Q: The target is the chromosomal replication initiator DnaA C-terminal domain-containing protein from unclassified Caudoviricetes: MSLINQEFQKHIKKINNNDFIYKHKIAFYLLSEQQLKLYEEGFRKGFELAQQKMSDHVSEIKETHIVPRQMERKIIGYQFRKPRQSEIDSVINKVCIKYEVSKKELFTKTRTTDIVRSRNIIHNILNEKYKMSLSDIGRIFGQDHTTVLNSIQMKQHRRRFWNDEQTIWQEFQELIA

The starting design is a 74-residue minibinder: SEYEELMDELIDEILKTALDKEMGKKFAEIIKEERREAGKNEKKLQEAAGIAIGVYEFHELYNEALEEERRRRQ

The two are predicted to dock like this:
Amino acid sequence: MSLINQEFQKHIKKINNNDFIYKHKIAFYLLSEQQLKLYEEGFRKGFELAQQKMSDHVSEIKETHIVPRQMERKIIGYQFRKPRQSEIDSVINKVCIKYEVSKKELFTKTRTTDIVRSRNIIHNILNEKYKMSLSDIGRIFGQDHTTVLNSIQMKQHRRRFWNDEQTIWQEFQELIA
Amino acid sequence: SEYEELMDELIDEILKTALDKEMGKKFAEIIKEERREAGKNEKKLQEAAGIAIGVYEFHELYNEALEEERRRRQ
Repeated sequence: MSLINQEFQKHIKKINNNDFIYKHKIAFYLLSEQQLKLYEEGFRKGFELAQQKMSDHVSEIKETHIVPRQMERKIIGYQFRKPRQSEIDSVINKVCIKYEVSKKELFTKTRTTDIVRSRNIIHNILNEKYKMSLSDIGRIFGQDHTTVLNSIQMKQHRRRFWNDEQTIWQEFQELIA
Repeated sequence: SEYEELMDELIDEILKTALDKEMGKKFAEIIKEERREAGKNEKKLQEAAGIAIGVYEFHELYNEALEEERRRRQ
């Protein structure tokens, strides 16, 4: 269960126990299934936005600021790194060679399936193996962080080629090894 | 609406309780922006309220982590 899902369940428990400090409690027992889904989707988005903002903040101050140890343990993989440019280049080159894609095309706004898939794979490698922030990954390709988030969620939710191509998971594991 | 009132209270609570005041301002700004974008649309206000609570719960985690780090250094 993801950190976000765990925190959402804790939040629901706080509401049920009347431990909320809010004066205006949302009457969850009156919400429709669709309204509860909208609420949960909002919660997830808000939590992720705050995580990203904290990660950007820590990156900006970068020197002697100590990231709290408890935050590192609770959100493992959310402490973002700045890998060397040579590491970033190596990932891009490996993917380009494997899928026979032009490196130049990866940096254009080309939307062919081969380019979109290769960029999606690179987004996921940089985020998962190298712990790069979504904003830093986006800057590599001149893309907004929401474009990168879509790539991460596409793999997480097994959509498109992450569902349709039987070998992509094995290929991904080989690429991050 | 009750969603707008909730968001305003969460903004105030974050700003009041943030141990890292600069992060508290950044968290509050997320909520303010979502409130502005929602306008008077009830569906968007409901989503924005959810967003605000998600930001608030992360703020609480961050504060808790800061408190634990402070105690560990004692």

Where do they meet?

A: The binder's third helix lies along the target helix bearing Gly42, Phe43, Gly46, Phe47 and Ala50. Its second helix meets target Leu49 to His57, and its first lies beside target Ile21 to Ile26. All structures, and all judgments of whether binding rises, falls or holds, are computed rather than measured.

Q: What does Leu66Lys do to the binder?

A: Leu66, late in helix 3, rests on target Pro68. Predicted affinity is about the same. The lysine only grazes target His65, suggesting the proline contact is dispensable. A mutant is carried forward only if it improves the prediction, so the start remains the running best.

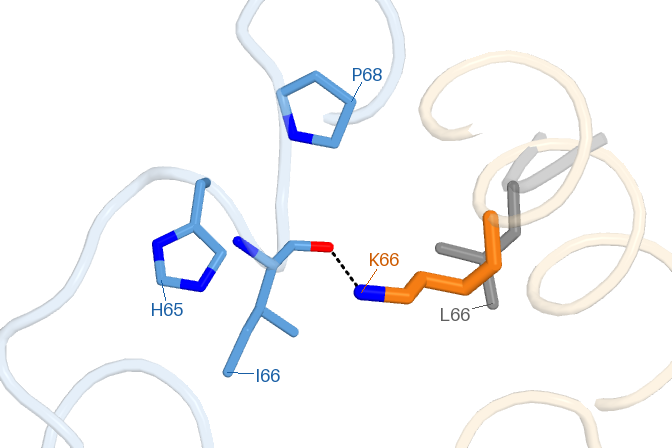
Leu66Lys near target His65, Ile66 and Pro68, with the old side chain gray, the new one orange and target residues blue. The close-ups each come from a single predicted structure, whose polar contacts are dashed; the discussion ignores those that don't recur across predictions.

Q: And Lys44Gly+Gly50Tyr?

A: In helix 3, Lys44 has no lasting target contact, while Gly50 makes a backbone hydrogen bond with target Phe43. Predicted affinity is lower. The binder sits differently, with Tyr50 against target Leu31 and Gln35 and Gly44 free. The ring may not fit between closely spaced helices, though a glycine at 44 could also weaken the binder's helix.

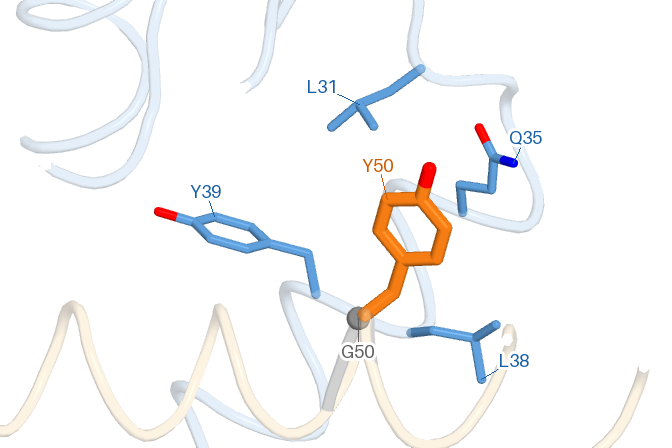
Gly50Tyr, with the old binder overlaid on the new pose, near target Leu31 and Gln35.

Q: What about Met23Gln+Tyr56Lys?

A: Met23 in helix 2 lies against target Lys53, Met54 and His57; Tyr56 in helix 3 meets target Ile21 and Tyr22. This mutant's predicted affinity is far lower. No reliable bound arrangement emerges, so new contacts cannot be assigned. Lost hydrophobic packing is a plausible cause, but either edit could be responsible.

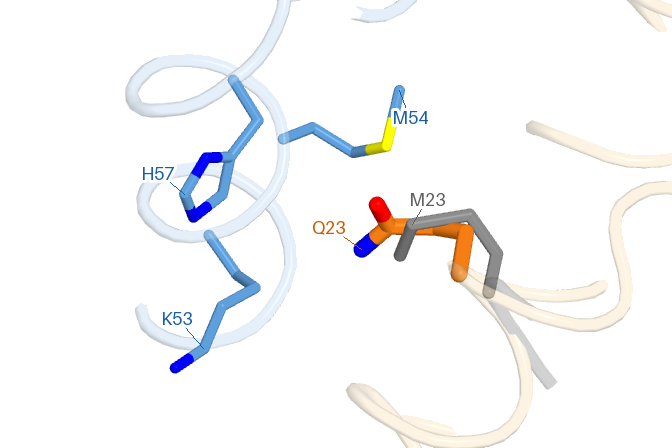
Met23Gln with target Lys53, Met54 and His57.

Q: How does Glu60Met fare?

A: Glu60 in helix 3 forms a salt bridge with target Lys14. Predicted affinity holds steady. Methionine finds no stable partner, and binder Leu66 leaves target Pro68. The salt bridge probably contributes little, as is common for charge pairs near water.

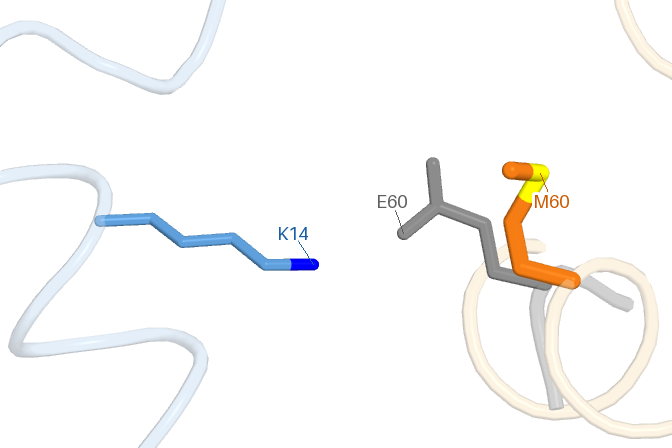
Glu60Met with target Lys14.

Q: And Ala65Leu?

A: Ala65 in helix 3 nestles against target Pro68 and Met71. Predicted affinity comes out lower. The binder shifts, and leucine meets target Ile61 instead, suggesting the original niche is too small for it.

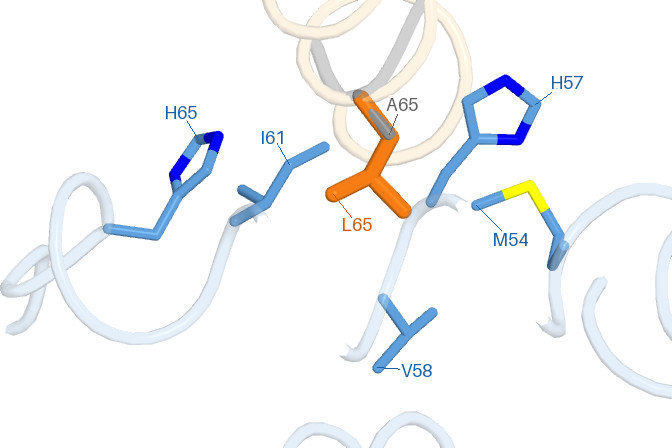
Ala65Leu, with the old binder overlaid on the new pose, near target Val58, Ile61 and His65.

Q: What happens with Glu5Tyr+Phe27Tyr?

A: Glu5 in helix 1 brushes target His24, and Phe27 in helix 2 covers target Ala50. There is little change in predicted affinity. Tyr5 has no persistent contact, while Tyr27 still covers Ala50, so either ring seems to serve there.

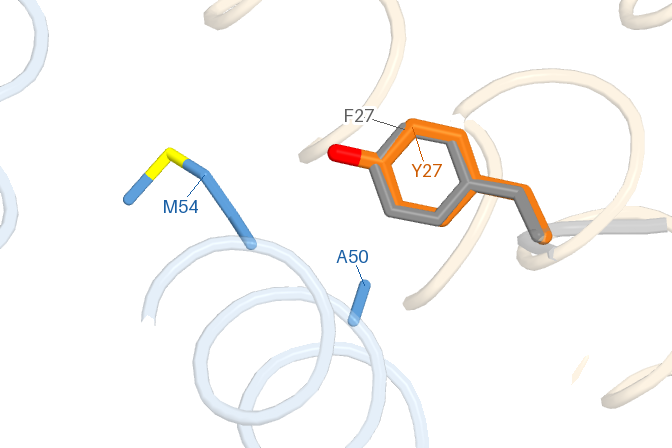
Phe27Tyr, with the old binder overlaid on the new pose, near target Ala50 and Met54.

Q: What about Ile51Phe?

A: Ile51 in helix 3 lies over target Gly42, Lys45 and Gly46, with a backbone hydrogen bond to Gly42. Predicted affinity is higher, and this mutant becomes the running best. Phenylalanine keeps those contacts and also reaches target Leu49. Glycines leave a shallow hollow on a helix, and the broad ring probably covers this one better while extending to its hydrophobic rim.

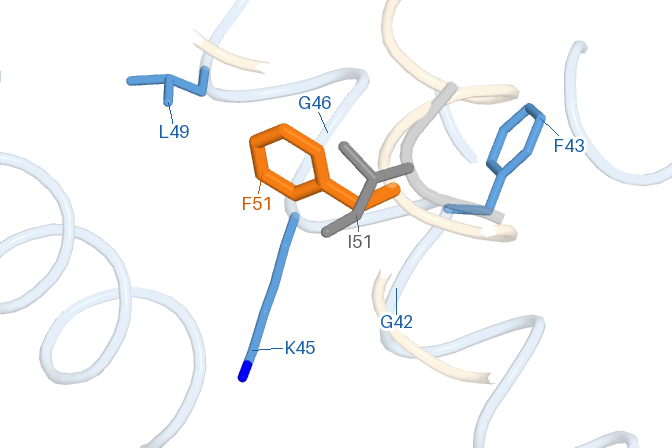
Ile51Phe with target Gly42, Lys45, Gly46 and Leu49.

Q: And Glu9Met+Phe58Leu?

A: Glu9 in helix 1 skims target Lys23 and His24; Phe58 in helix 3 sits among target Phe47, Ala50, Gln51 and Met54. Predicted affinity is essentially unchanged. Met9 rests on target His24, and Leu58 keeps the ring's partners while adding target Ile75. Other contacts appear, including a salt bridge from binder Glu37 to target Arg159, without evident benefit. The pocket around position 58 apparently accepts either hydrophobic side chain.

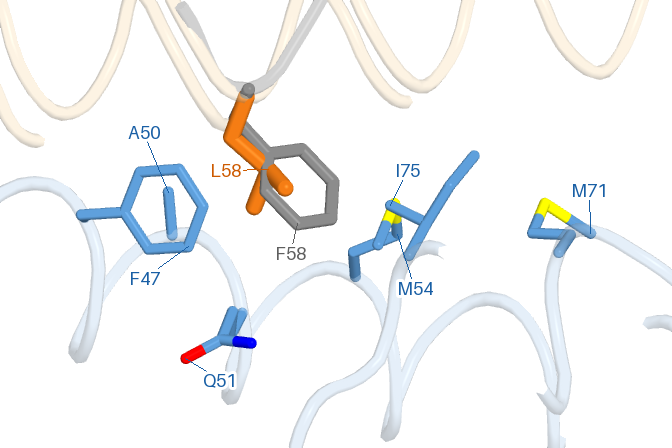
Phe58Leu with target Phe47, Ala50, Gln51, Met54 and Ile75.

Q: What does Glu2Pro do?

A: Glu2, at the start of helix 1, lightly contacts target Lys25 and Ile26. Predicted affinity stays level. Proline makes the same faint contacts, while binder Ala65 loses target Met71. A helix's first turn usually tolerates proline, which may explain why nothing is lost overall.

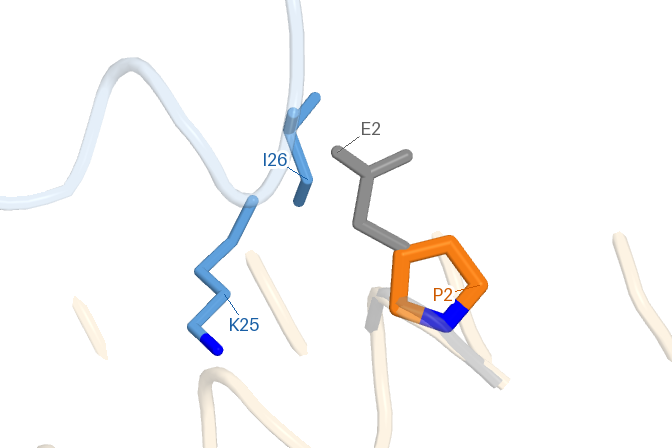
Glu2Pro, with the old binder overlaid on the new pose, near target Lys25 and Ile26.

Q: How about Phe51Ile+Gly54Ala?

A: Phe51 spans target Gly42, Lys45, Gly46 and Leu49; Gly54, a turn along, just reaches target Phe43, Gly46 and Phe47. The pair gives lower predicted affinity. Ile51 gives up Leu49, and Ala54 presses on the glycine's neighbours. Binder Gly50 and Glu57 lose target Phe43, and binder Val55 loses target Ala50. Undoing the earlier gain probably hurts, and the added methyl may also wedge the helices apart.

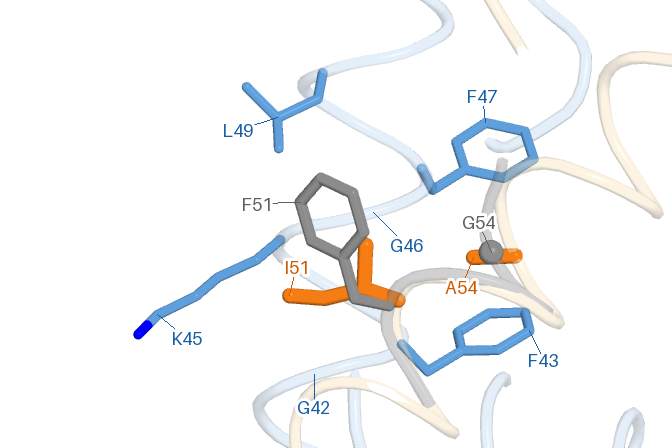
Phe51Ile+Gly54Ala with target Gly42, Phe43, Gly46, Phe47 and Leu49.

Q: And Gln46Leu+Ile53Gln?

A: In helix 3, Gln46 touches target Gln35, and Ile53 meets target His11, Phe20, Tyr39 and Phe43. Higher predicted affinity makes this the running best, with Phe51 retained. Leu46 lies against target Gln35 and Tyr39. Gln53 keeps His11 and Phe43, and both touches and hydrogen-bonds to target Tyr22. Leucine may take over covering Tyr39 while glutamine suits a partly polar cluster, but their contributions cannot be separated.

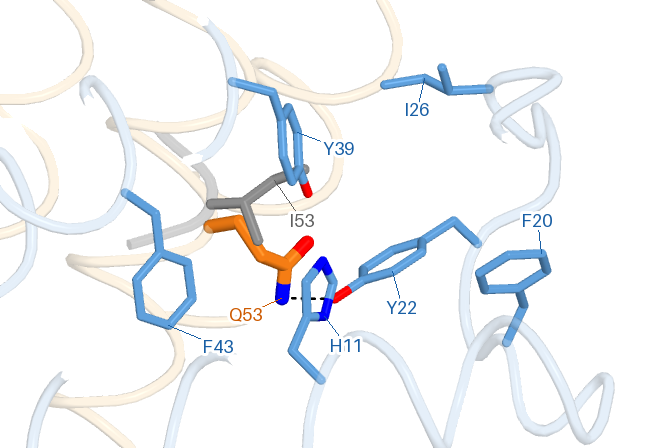
Ile53Gln with target His11, Phe20, Tyr22, Tyr39 and Phe43.

Q: What happens with Glu47Tyr?

A: Glu47 in helix 3 pairs with target Lys45 but sits near the like charge of target Glu41. Predicted affinity is much the same. Tyrosine lies on target Leu38, Glu41 and Gly42 and hydrogen-bonds to target Gln156, while helix 2 gains contacts with target Gln153 and His157. These gains may merely offset the lost salt bridge and binder Gln53's lost packing against target Tyr22.

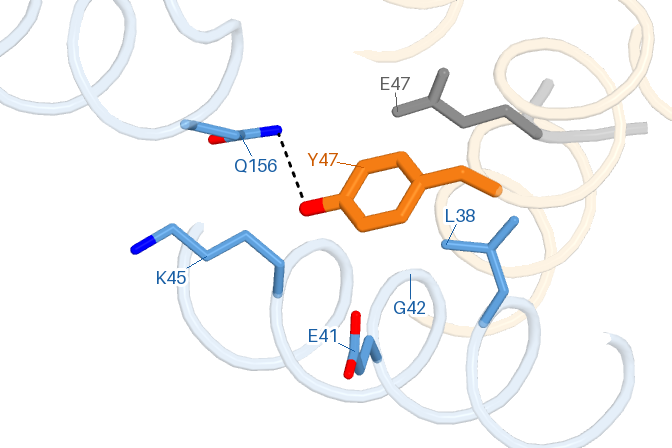
Glu47Tyr with target Leu38, Glu41, Gly42, Lys45 and Gln156.

Q: And Glu60Asn+Leu61Ser?

A: In the running best, Glu60 has no regular partner, while its helix 3 neighbour Leu61 touches target Glu7 and Phe47. Predicted affinity hardly moves. Asn60 stays free, and Ser61 hydrogen-bonds to target Lys74, perhaps compensating for the lost packing.

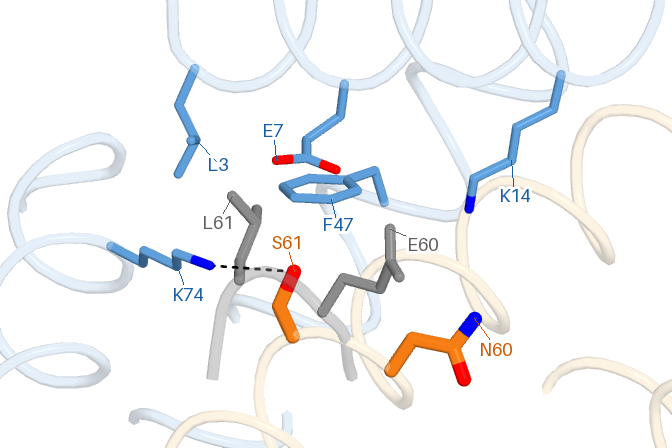
Glu60Asn+Leu61Ser with target Glu7, Lys14, Phe47 and Lys74.

Q: What about Glu2Pro+Tyr56Arg?

A: Glu2 grazes target Lys25, Ile26 and Ala27, and Tyr56 leans on target Ile21. Predicted affinity is higher, so both edits join the running best. Pro2 settles on target Ile26, and binder Glu9 gains a hydrogen bond to target His24. However, Arg56 sits near the like charge of target Lys14, packing against target Tyr22 is lost, and so is a hydrogen bond to target Gln70. The contacts do not readily explain the gain. Glu2Pro alone is neutral in an earlier background, which hints at a role for Arg56 or the combination.

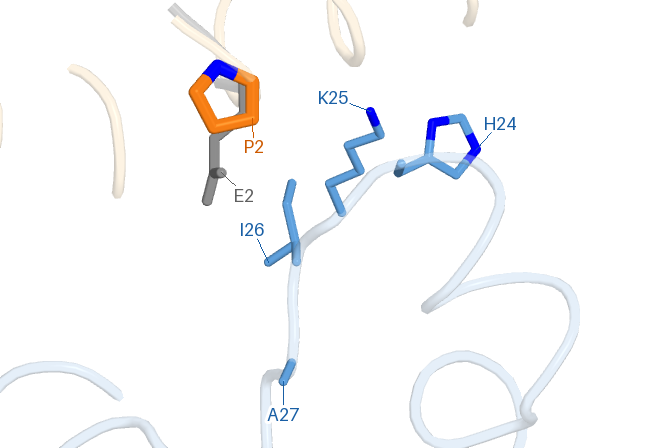
Glu2Pro with target His24, Lys25, Ile26 and Ala27.

Q: How does Ile30Leu+Lys43Arg fare?

A: Ile30 in helix 2 contacts target Leu49 and Ala50, and Lys43 in helix 3 contacts target Leu38. Predicted affinity remains comparable. Both replacements keep those partners, and Leu30 adds target Lys53, while salt bridges to target Lys45 and Lys74 disappear elsewhere. These conservative edits probably do much the same job as the originals.

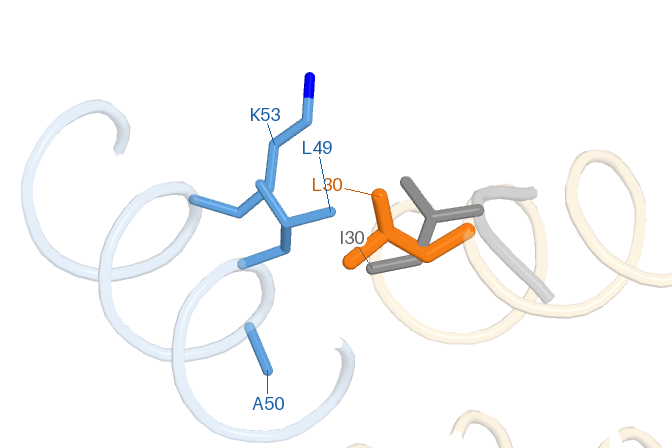
Ile30Leu with target Leu49, Ala50 and Lys53.

Q: And Glu47Tyr+Phe58Leu?

A: Glu47 bridges to target Lys45 near target Glu41, and Phe58 fits among target Phe47, Ala50, Gln51, Met54 and Ile75. Predicted affinity shows no real change. Tyr47 trades the salt bridge for packing against target Leu38, Glu41 and Gly42, and Leu58 keeps the same neighbours. As before, both positions seem to accept either residue.

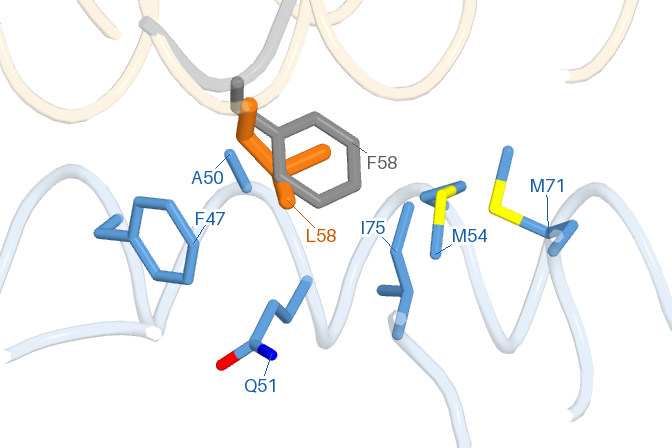
Phe58Leu with target Phe47, Ala50, Gln51, Met54 and Ile75.

Q: Which design is best overall?

A: The one carrying Glu2Pro+Gln46Leu+Ile51Phe+Ile53Gln+Tyr56Arg, whose predicted affinity is far higher than the start's and whose interface is modelled with confidence. Its sequence is: SPYEELMDELIDEILKTALDKEMGKKFAEIIKEERREAGKNEKKLLEAAGFAQGVREFHELYNEALEEERRRRQ

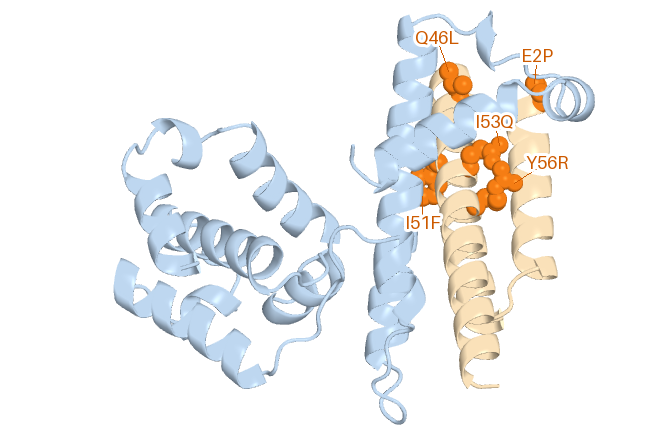
The whole final complex, with the target pale blue, the binder pale orange and side chains that differ from the start as orange spheres.

Q: What does this target want from a binder?

A: The predictions favor a third helix fitted closely over target Gly42 and Gly46. The clearest preference is phenylalanine at binder position 51, reaching target Leu49, with binder Gly50 and Gly54 kept beside it. Around this core, binder Met23, an aromatic ring at 27, isoleucine or leucine at 30, Val55, and phenylalanine or leucine at 58 supply hydrophobic packing. Binder Leu46 with Gln53, and Pro2 with Arg56, are favored as pairs.

Binder positions 47, 60, 61 and 66 tolerate the replacements tried, and extra peripheral contacts need not raise predicted affinity. The predictions argue against enlarging binder Ala65 to leucine. Less certainly, because those edits come in pairs, they also argue against adding bulk at 50 or 54 and against making Met23 polar.